The site considered here, on the clostridial cyclic di-GMP phosphodiesterase response regulator RpfG, poses a problem of mixed chemistry. Much of it is a helix face lined with alanine and proline, whose short side chains offer little surface to bury, while charged and polar groups lie further along and nearby. A binder, in this case a nanobody, has to accommodate both.

Target sequence: MSVAPEAAALLERLRNHSMTTYQHSCNVGNLASALAEGLGMQQDEVNVITLGGLLHDIGKVRVRTSILHKAARLTPAEWEVMRRHPDFGVQILATLEKFDIIEPLVAYHHERWDGKGYYGLEGNDIPLGARIIALADAFDAMTSSRAYQYSKNLQDGIQELATGAGKQFDPRLVELFFDIMPAVLKRNSRRAS

Starting nanobody sequence: EVQLVESGGGLVQPGRSLTLSCAASGFTVSRVLMGWYRQAPGKQRELVAAIYGDDTYYADSVKGRFTISRDNAKNSIYLQMNSLRPEDTALYYCAIIQLGYPTYDDDDDDNYWGQGTQVTVSS

Predicted structure:
Amino acid sequence: MSVAPEAAALLERLRNHSMTTYQHSCNVGNLASALAEGLGMQQDEVNVITLGGLLHDIGKVRVRTSILHKAARLTPAEWEVMRRHPDFGVQILATLEKFDIIEPLVAYHHERWDGKGYYGLEGNDIPLGARIIALADAFDAMTSSRAYQYSKNLQDGIQELATGAGKQFDPRLVELFFDIMPAVLKRNSRRAS
Amino acid sequence: EVQLVESGGGLVQPGRSLTLSCAASGFTVSRVLMGWYRQAPGKQRELVAAIYGDDTYYADSVKGRFTISRDNAKNSIYLQMNSLRPEDTALYYCAIIQLGYPTYDDDDDDNYWGQGTQVTVSS
């Protein structure tokens, strides 16, 4: 990847800001890569989607850790800051020139298939890579937990994806995810040990 | 077997120079993302410089003073450190940087690391 040194620097910045956001971003990159491969995408396109997943939350370096790690519901003011992280991410990437190919993936990763997302894009108007990242993002967020709760969180995540197909998530991508899920879970079990 | 062996660290006075070397085996340095990290006691790990193909990165704290380079014939990378300051004191690590690999919960990542070489800058 021609931008690999800059991507490493951005990810180190994210890691130093929030280890949990960094770990989440790495997991999303991995899941997004697996989904892109399952769709039969060319390696260059898989690499773009992987990079988009790794950096989808880079804008969170501009969100205070007191908001990022808050255990309680966010106040309306805190939520307004949190909602800006896709915009913050695009702003960060725009200063580096070579990241313009992933900017739509970062901007739109909170769009919903039903059009009720941050920008109101719906269905196939949402870039495919952003739909892939949205699914991977949601799944990792629902299944990431303390180790003792992993199996229950996994079942809840699977159920939430199934319920959200055709609403929050692209139903084709949910179907693909379930087809590849045994292989992905096998890999994650090895790495979690 | 992948191995990374750092050398060239030592004790130097402020303002002096050092060159760190990282000899690699088991892979070709020109085909991967390589970097130098440093960590001082009680501080977070910092990416100091990185190289992939013709592209380089430097941390703001070292721009203009440090230069990363690669010698394909020796399968090695180097860090030329000029105008050294006491705040450059750290254990320096050579790494193969692997983007896109998820980490375990703690401090793990999938980078391949050398053992490190100590740089101490004191008057």

All structures and binding outcomes described here are computed, not measured. Numbering runs sequentially along each chain and follows no antibody scheme.

In the starting model, binder Leu33 in CDR1, Ala50, Tyr52 and Tyr57 in CDR2, Ile97 and Leu99 in CDR3, and framework Leu47 together cover target Ala4, Pro5, Ala8 and Ala9. Further along the helix, binder Arg45 forms a salt bridge with target Glu12, and binder Gln44 hydrogen-bonds to the backbone of target Asn16. Each trial edits the parent sequence, meaning the best design so far, and is compared with it.

## Trial 1: Leu33 in CDR1

How would you characterise the impact of changing leucine 33 to phenylalanine on the bound state?

Prediction: The bound state is greatly destabilised. Leu33 rests against target Ala4 and Pro5, but with phenylalanine the nanobody cannot be placed reliably. The ring may fit this spot poorly, though there are no new contacts to confirm that. Leucine stays.

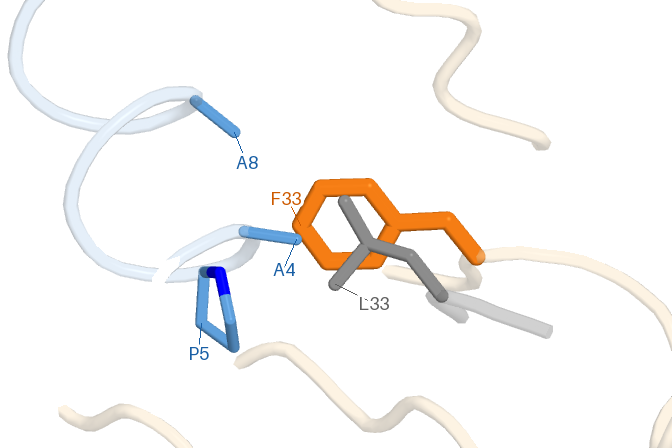
Leucine 33 to phenylalanine, with the old side chain in gray, the new one in orange, and target Ala4, Pro5 and Ala8 in blue. Throughout, dashed lines are the polar contacts of just the one model drawn; the text goes by what most predictions agree on, which may be fewer bonds.

## Trial 2: Leu33 in CDR1

A quick check on leucine 33 to serine: gain, loss, or wash?

Prediction: A large loss. No dependable bound arrangement emerges. Serine is small and polar, so it probably cannot replace the nonpolar cover that leucine gives target Ala4 and Pro5. The edit is dropped.

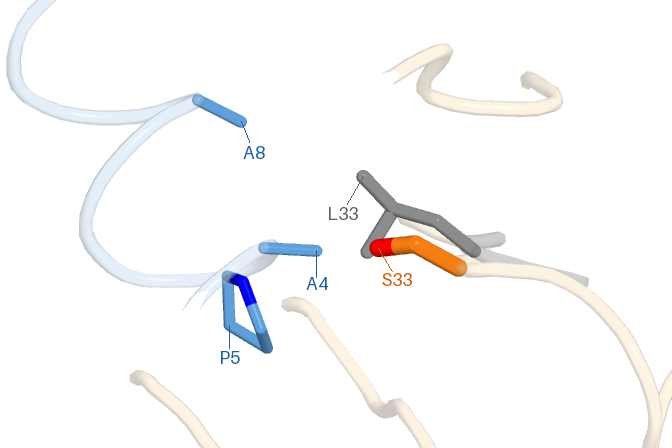
Leucine 33 to serine, beside target Ala4, Pro5 and Ala8.

## Trial 3: Asp110 in CDR3

Is binding to the target worse or better on changing aspartate 110 to alanine?

Prediction: Better. Asp110 only grazes target Arg191, and alanine makes no lasting contact. Elsewhere, binder Asp55 gains a hydrogen bond to the backbone of target Ser2, while binder Tyr104 stops packing against Arg191. Position 110 ends a run of six aspartates, so removing a charge may ease repulsion within the loop. Ala110 enters the parent sequence.

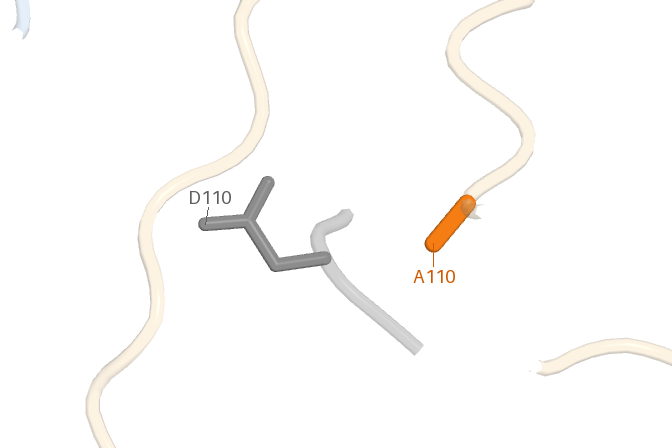
Aspartate 110 to alanine, with the old binder laid onto the new pose and no target residue near enough to draw.

## Trial 4: Leu33 in CDR1

Does changing leucine 33 to alanine make this binder stickier to the target?

Prediction: No, far less sticky. The model no longer settles on a trustworthy complex. Alanine is nonpolar but presumably too short to cover target Ala4 and Pro5, which suggests that polarity is not serine's only drawback. Leucine stays.

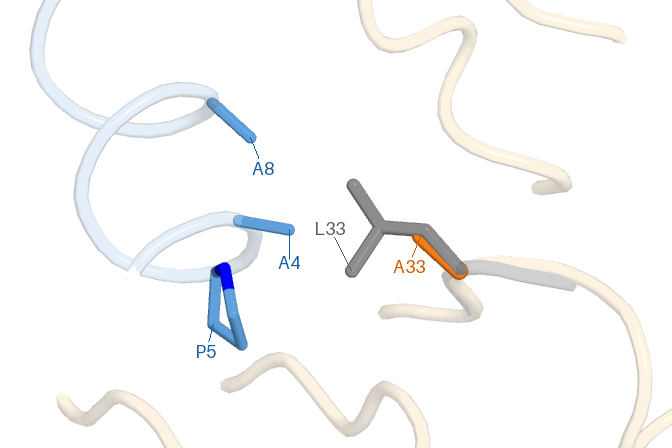
Leucine 33 to alanine, with the variant laid onto the earlier design's pose beside target Ala4, Pro5 and Ala8.

## Trial 5: Tyr52 in CDR2

What does changing tyrosine 52 to serine do to the bound state?

Prediction: It is strongly destabilised. Tyr52 lies against target Ala4 and Pro5, whereas the serine variant has no reliable placement. Serine keeps a hydroxyl but lacks the ring, so the likely loss is the broad aromatic surface, a good partner for proline. The parent sequence stands.

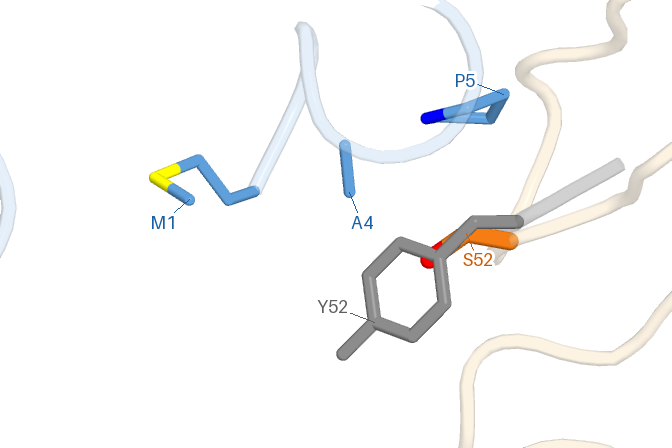
Tyrosine 52 to serine, near target Met1, Ala4 and Pro5.

## Trial 6: Tyr52 in CDR2

Tyrosine 52 to proline: gain, loss, or wash?

Prediction: A loss. Proline keeps the contact with target Pro5 but gives up Ala4, and the nanobody shifts. Binder Leu33 loses target Pro5, binder Leu47 loses target Ala8, and binder Asp55 loses its hydrogen bond to target Ser2. Tyrosine therefore seems to help seat its neighbours, and it is retained.

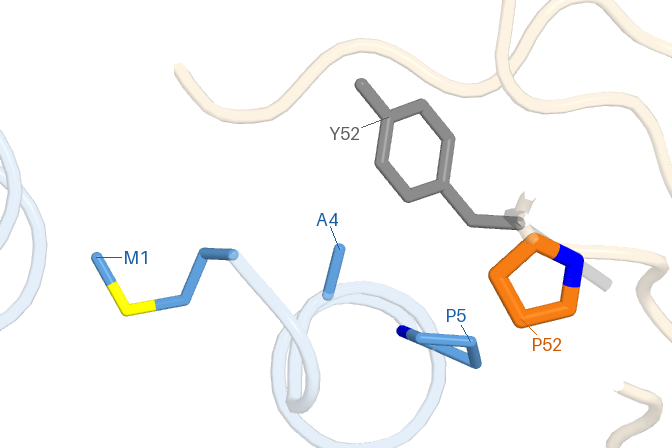
Tyrosine 52 to proline, near target Met1, Ala4 and Pro5.

## Trial 7: Gly100 in CDR3

Is binding worse or better after changing glycine 100 to aspartate?

Prediction: Far worse. Gly100 brushes target Leu11, Cys26, Asn30 and Leu54, and with aspartate the binding geometry becomes uncertain. There may be too little room for a side chain, particularly a charged one in partly nonpolar surroundings. Glycine stays.

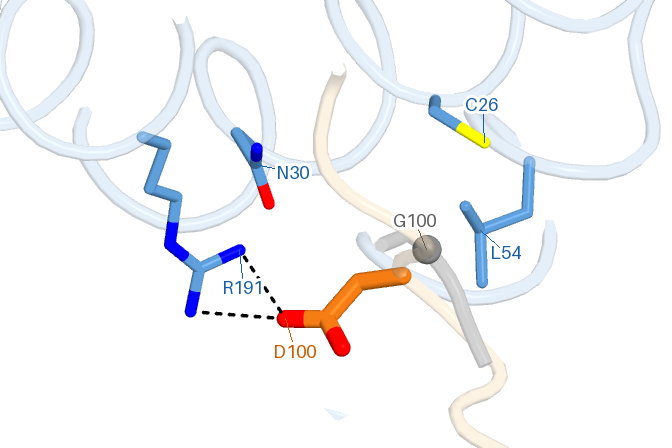
Glycine 100 to aspartate, with target Cys26, Asn30, Leu54 and Arg191.

## Trial 8: Leu33 in CDR1

Does changing leucine 33 to valine give a stickier binder?

Prediction: No, a much less sticky one. Leucine's contacts with target Ala4 and Pro5 give way to a complex too uncertain to interpret. Valine is hydrophobic, but it is shorter and branches closer to the backbone, so it probably lacks the reach. The edit is set aside.

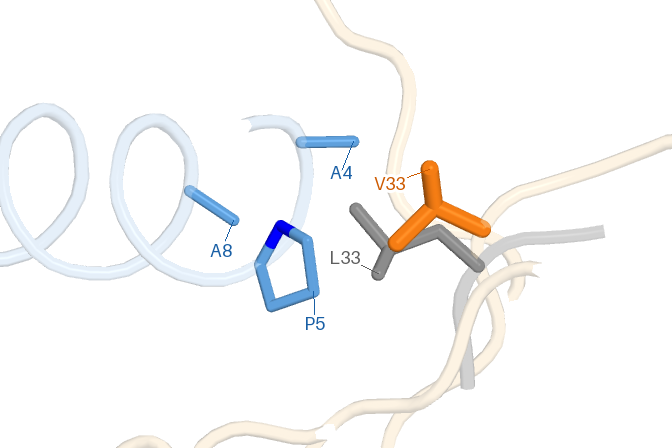
Leucine 33 to valine, beside target Ala4, Pro5 and Ala8.

## Trial 9: Leu99 in CDR3

How does changing leucine 99 to methionine affect the bound state?

Prediction: It is greatly destabilised. In the parent sequence, Leu99 nestles against target Ala7, Ala8 and Leu11, but methionine yields no convincing placement. Both residues are nonpolar, so leucine's branched shape may suit this patch better than a flexible, unbranched chain does. Leu99 is kept.

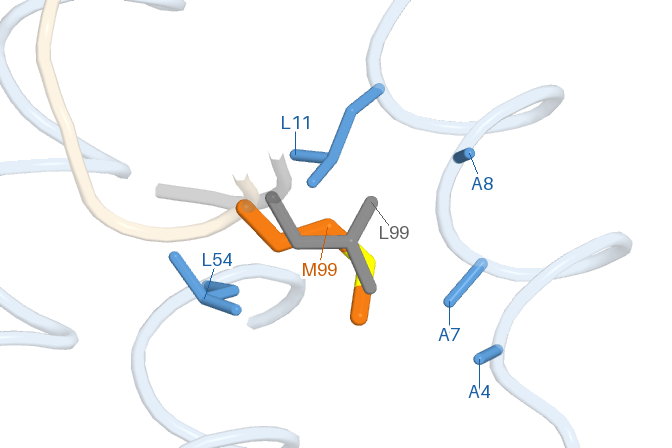
Leucine 99 to methionine, among target Ala4, Ala7, Ala8, Leu11 and Leu54.

## Trial 10: Tyr104 in CDR3

A quick check on tyrosine 104 to serine: gain, loss, or wash?

Prediction: A gain. Tyr104 only skims target Ala192, and serine has no persistent partner on the target. Binder Asp55 also loses its hydrogen bond to target Ser2, so the contacts do not explain the improvement. Ser104 joins Ala110 in the parent sequence.

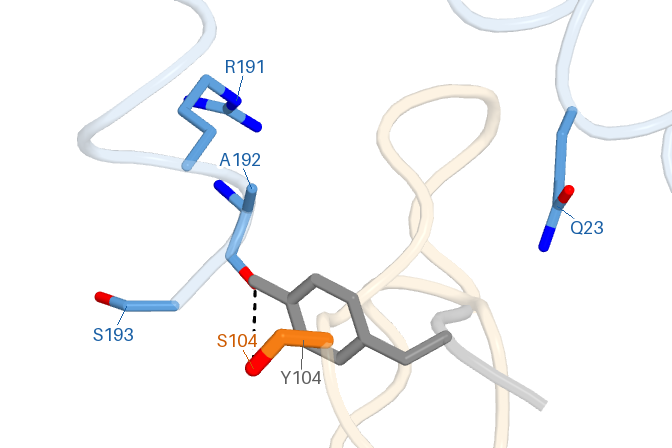
Tyrosine 104 to serine, with target Gln23, Arg191, Ala192 and Ser193.

## Trial 11: Tyr57 in CDR2

Does changing tyrosine 57 to glycine leave binding worse or better?

Prediction: Far worse. Tyr57 covers target Pro5 and Ala9, one helical turn apart, and without it the nanobody finds no well-defined position. Glycine removes the whole packing surface and may also loosen the backbone. Tyrosine stays.

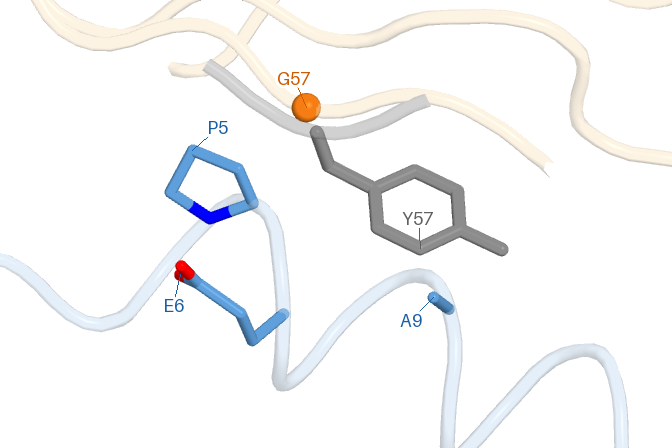
Tyrosine 57 to glycine, with the variant laid onto the earlier design's pose beside target Pro5, Glu6 and Ala9.

## Trial 12: Tyr101 in CDR3

Does changing tyrosine 101 to glutamate make the nanobody stickier?

Prediction: No, less sticky. Tyrosine lightly touches target Cys26 and Asn30, and glutamate makes similarly faint contact with target Tyr22 and Cys26. Such marginal contacts explain little, although another negative charge may be unwelcome in an already acidic loop. The edit is dropped.

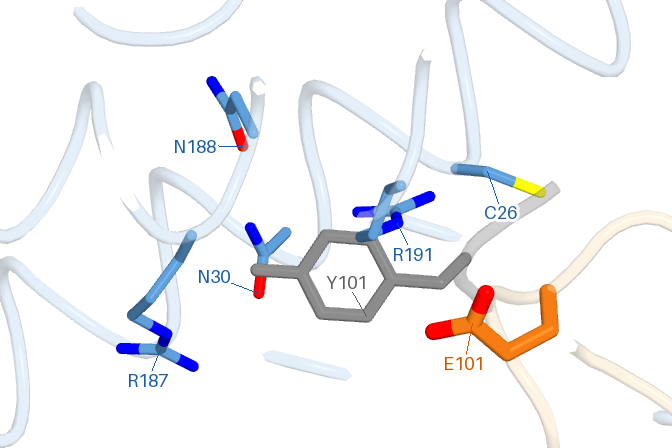
Tyrosine 101 to glutamate, with target Cys26, Asn30, Arg187, Asn188 and Arg191.

## Trial 13: Leu33 in CDR1

How would you describe the effect of changing leucine 33 to isoleucine on the bound state?

Prediction: It is strongly destabilised. Isoleucine still meets target Ala4 but loses Pro5, and binder Leu47 loses its contact with target Glu12. Since the two side chains are isomers, shape appears to matter here beyond size or hydrophobicity, consistent with the other edits at this position. Leucine stays.

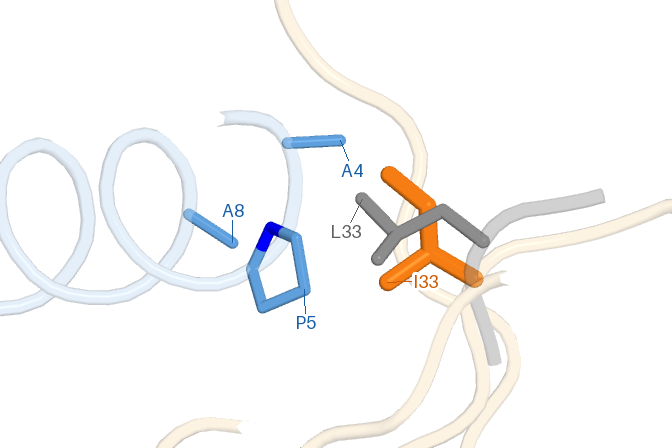
Leucine 33 to isoleucine, beside target Ala4, Pro5 and Ala8.

## Trial 14: Val32 in CDR1

Valine 32 to asparagine: gain, loss, or wash?

Prediction: A gain. Neither residue is in sustained contact with the target. Elsewhere, binder Tyr57 gains packing against target Glu6, while binder Asp55 loses its salt bridge to target Lys98. The benefit may be indirect, perhaps through the conformation of CDR1, but the contacts do not establish a cause. Asn32 is carried forward.

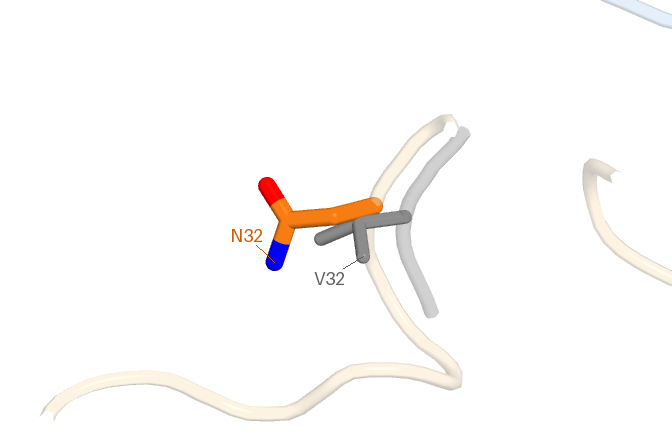
Valine 32 to asparagine, with no target residue close enough to draw.

## Trial 15: Gly100 in CDR3

Is binding worse or better on changing glycine 100 to isoleucine?

Prediction: Far worse. Glycine's glancing contacts with target Cys26, Asn30 and Leu54 are replaced by packing against target Thr50. Since both a charged and a nonpolar replacement fare badly, the position probably depends on glycine's small size or backbone freedom. The parent sequence stands.

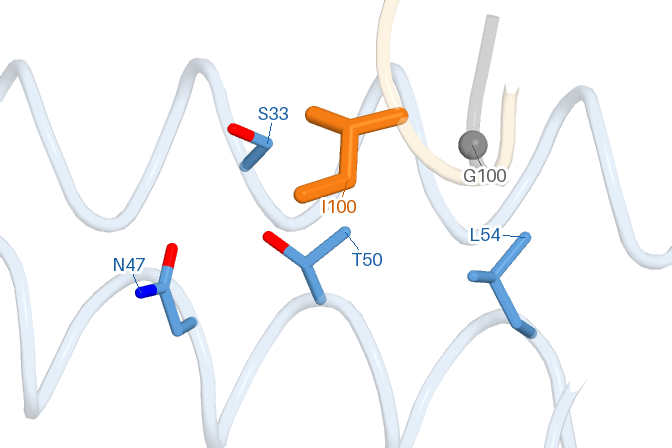
Glycine 100 to isoleucine, with target Ser33, Asn47, Thr50 and Leu54.

## Trial 16: Ser104 in CDR3

Does changing serine 104 to arginine make this binder stickier to the target?

Prediction: No, about equally sticky. Where serine has no stable contact, arginine lies against target Arg191 and hydrogen-bonds to its backbone. The cost of ordering a long side chain near another positive charge may cancel the benefit. Serine is retained.

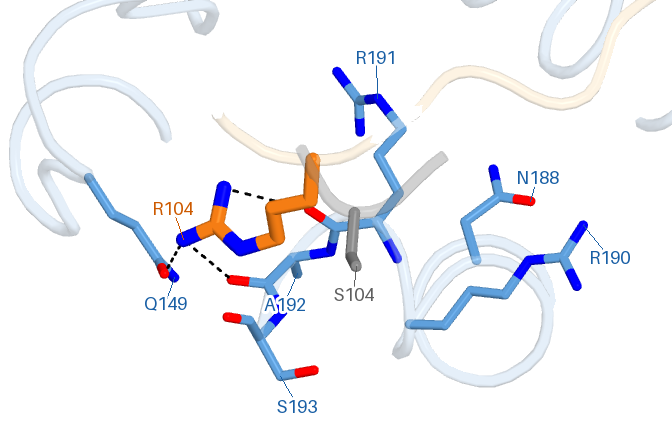
Serine 104 to arginine, with target Gln149, Asn188, Arg190, Arg191, Ala192 and Ser193.

## What the predictions favor

The best design overall combines aspartate 110 to alanine, tyrosine 104 to serine and valine 32 to asparagine. Its predicted binding is far better than that of the start, and its interface is modelled with confidence.

Final nanobody sequence: EVQLVESGGGLVQPGRSLTLSCAASGFTVSRNLMGWYRQAPGKQRELVAAIYGDDTYYADSVKGRFTISRDNAKNSIYLQMNSLRPEDTALYYCAIIQLGYPTSDDDDDANYWGQGTQVTVSS

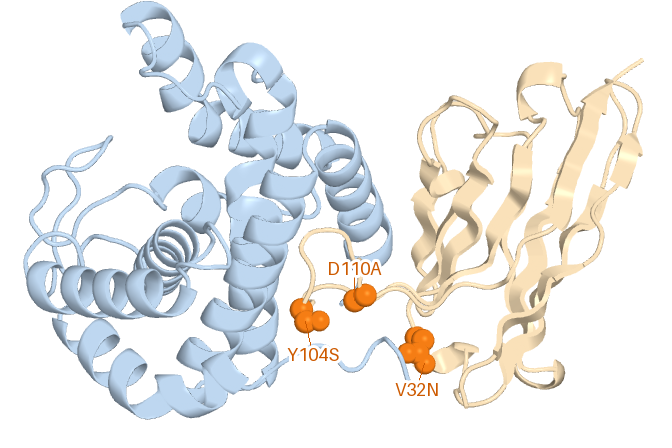
The whole final complex, with the target in pale blue, the binder in pale orange, and side chains that differ from the start as orange spheres.

The predictions favor a closely fitted nonpolar surface over the target's first helix. On the binder, that means leucine at 33 against target Ala4 and Pro5, tyrosine rings at 52 and 57 around target Pro5, and leucine at 99 against target Ala4 and Ala8. Glycine is preferred at binder position 100, and tyrosine over glutamate at 101.

Binder Leu47, Ala50 and Ile97 extend the modelled packing, while binder Tyr37, Gln44 and Arg45 engage the polar stretch at target Glu12 and Asn16. Binder Pro102 and Asp109 meet target Asn30 and Tyr22, respectively. No trial edits these positions, so their preferences remain untested.

The predicted gains lie where the binder has little or no target contact, with the modest, uncharged side chains of Asn32, Ser104 and Ala110, although arginine does about as well at 104. The predictions argue against reshaping Leu33 or Leu99 even conservatively, removing the ring of Tyr52 or Tyr57, adding a side chain at position 100, or assuming that a new contact must improve a design.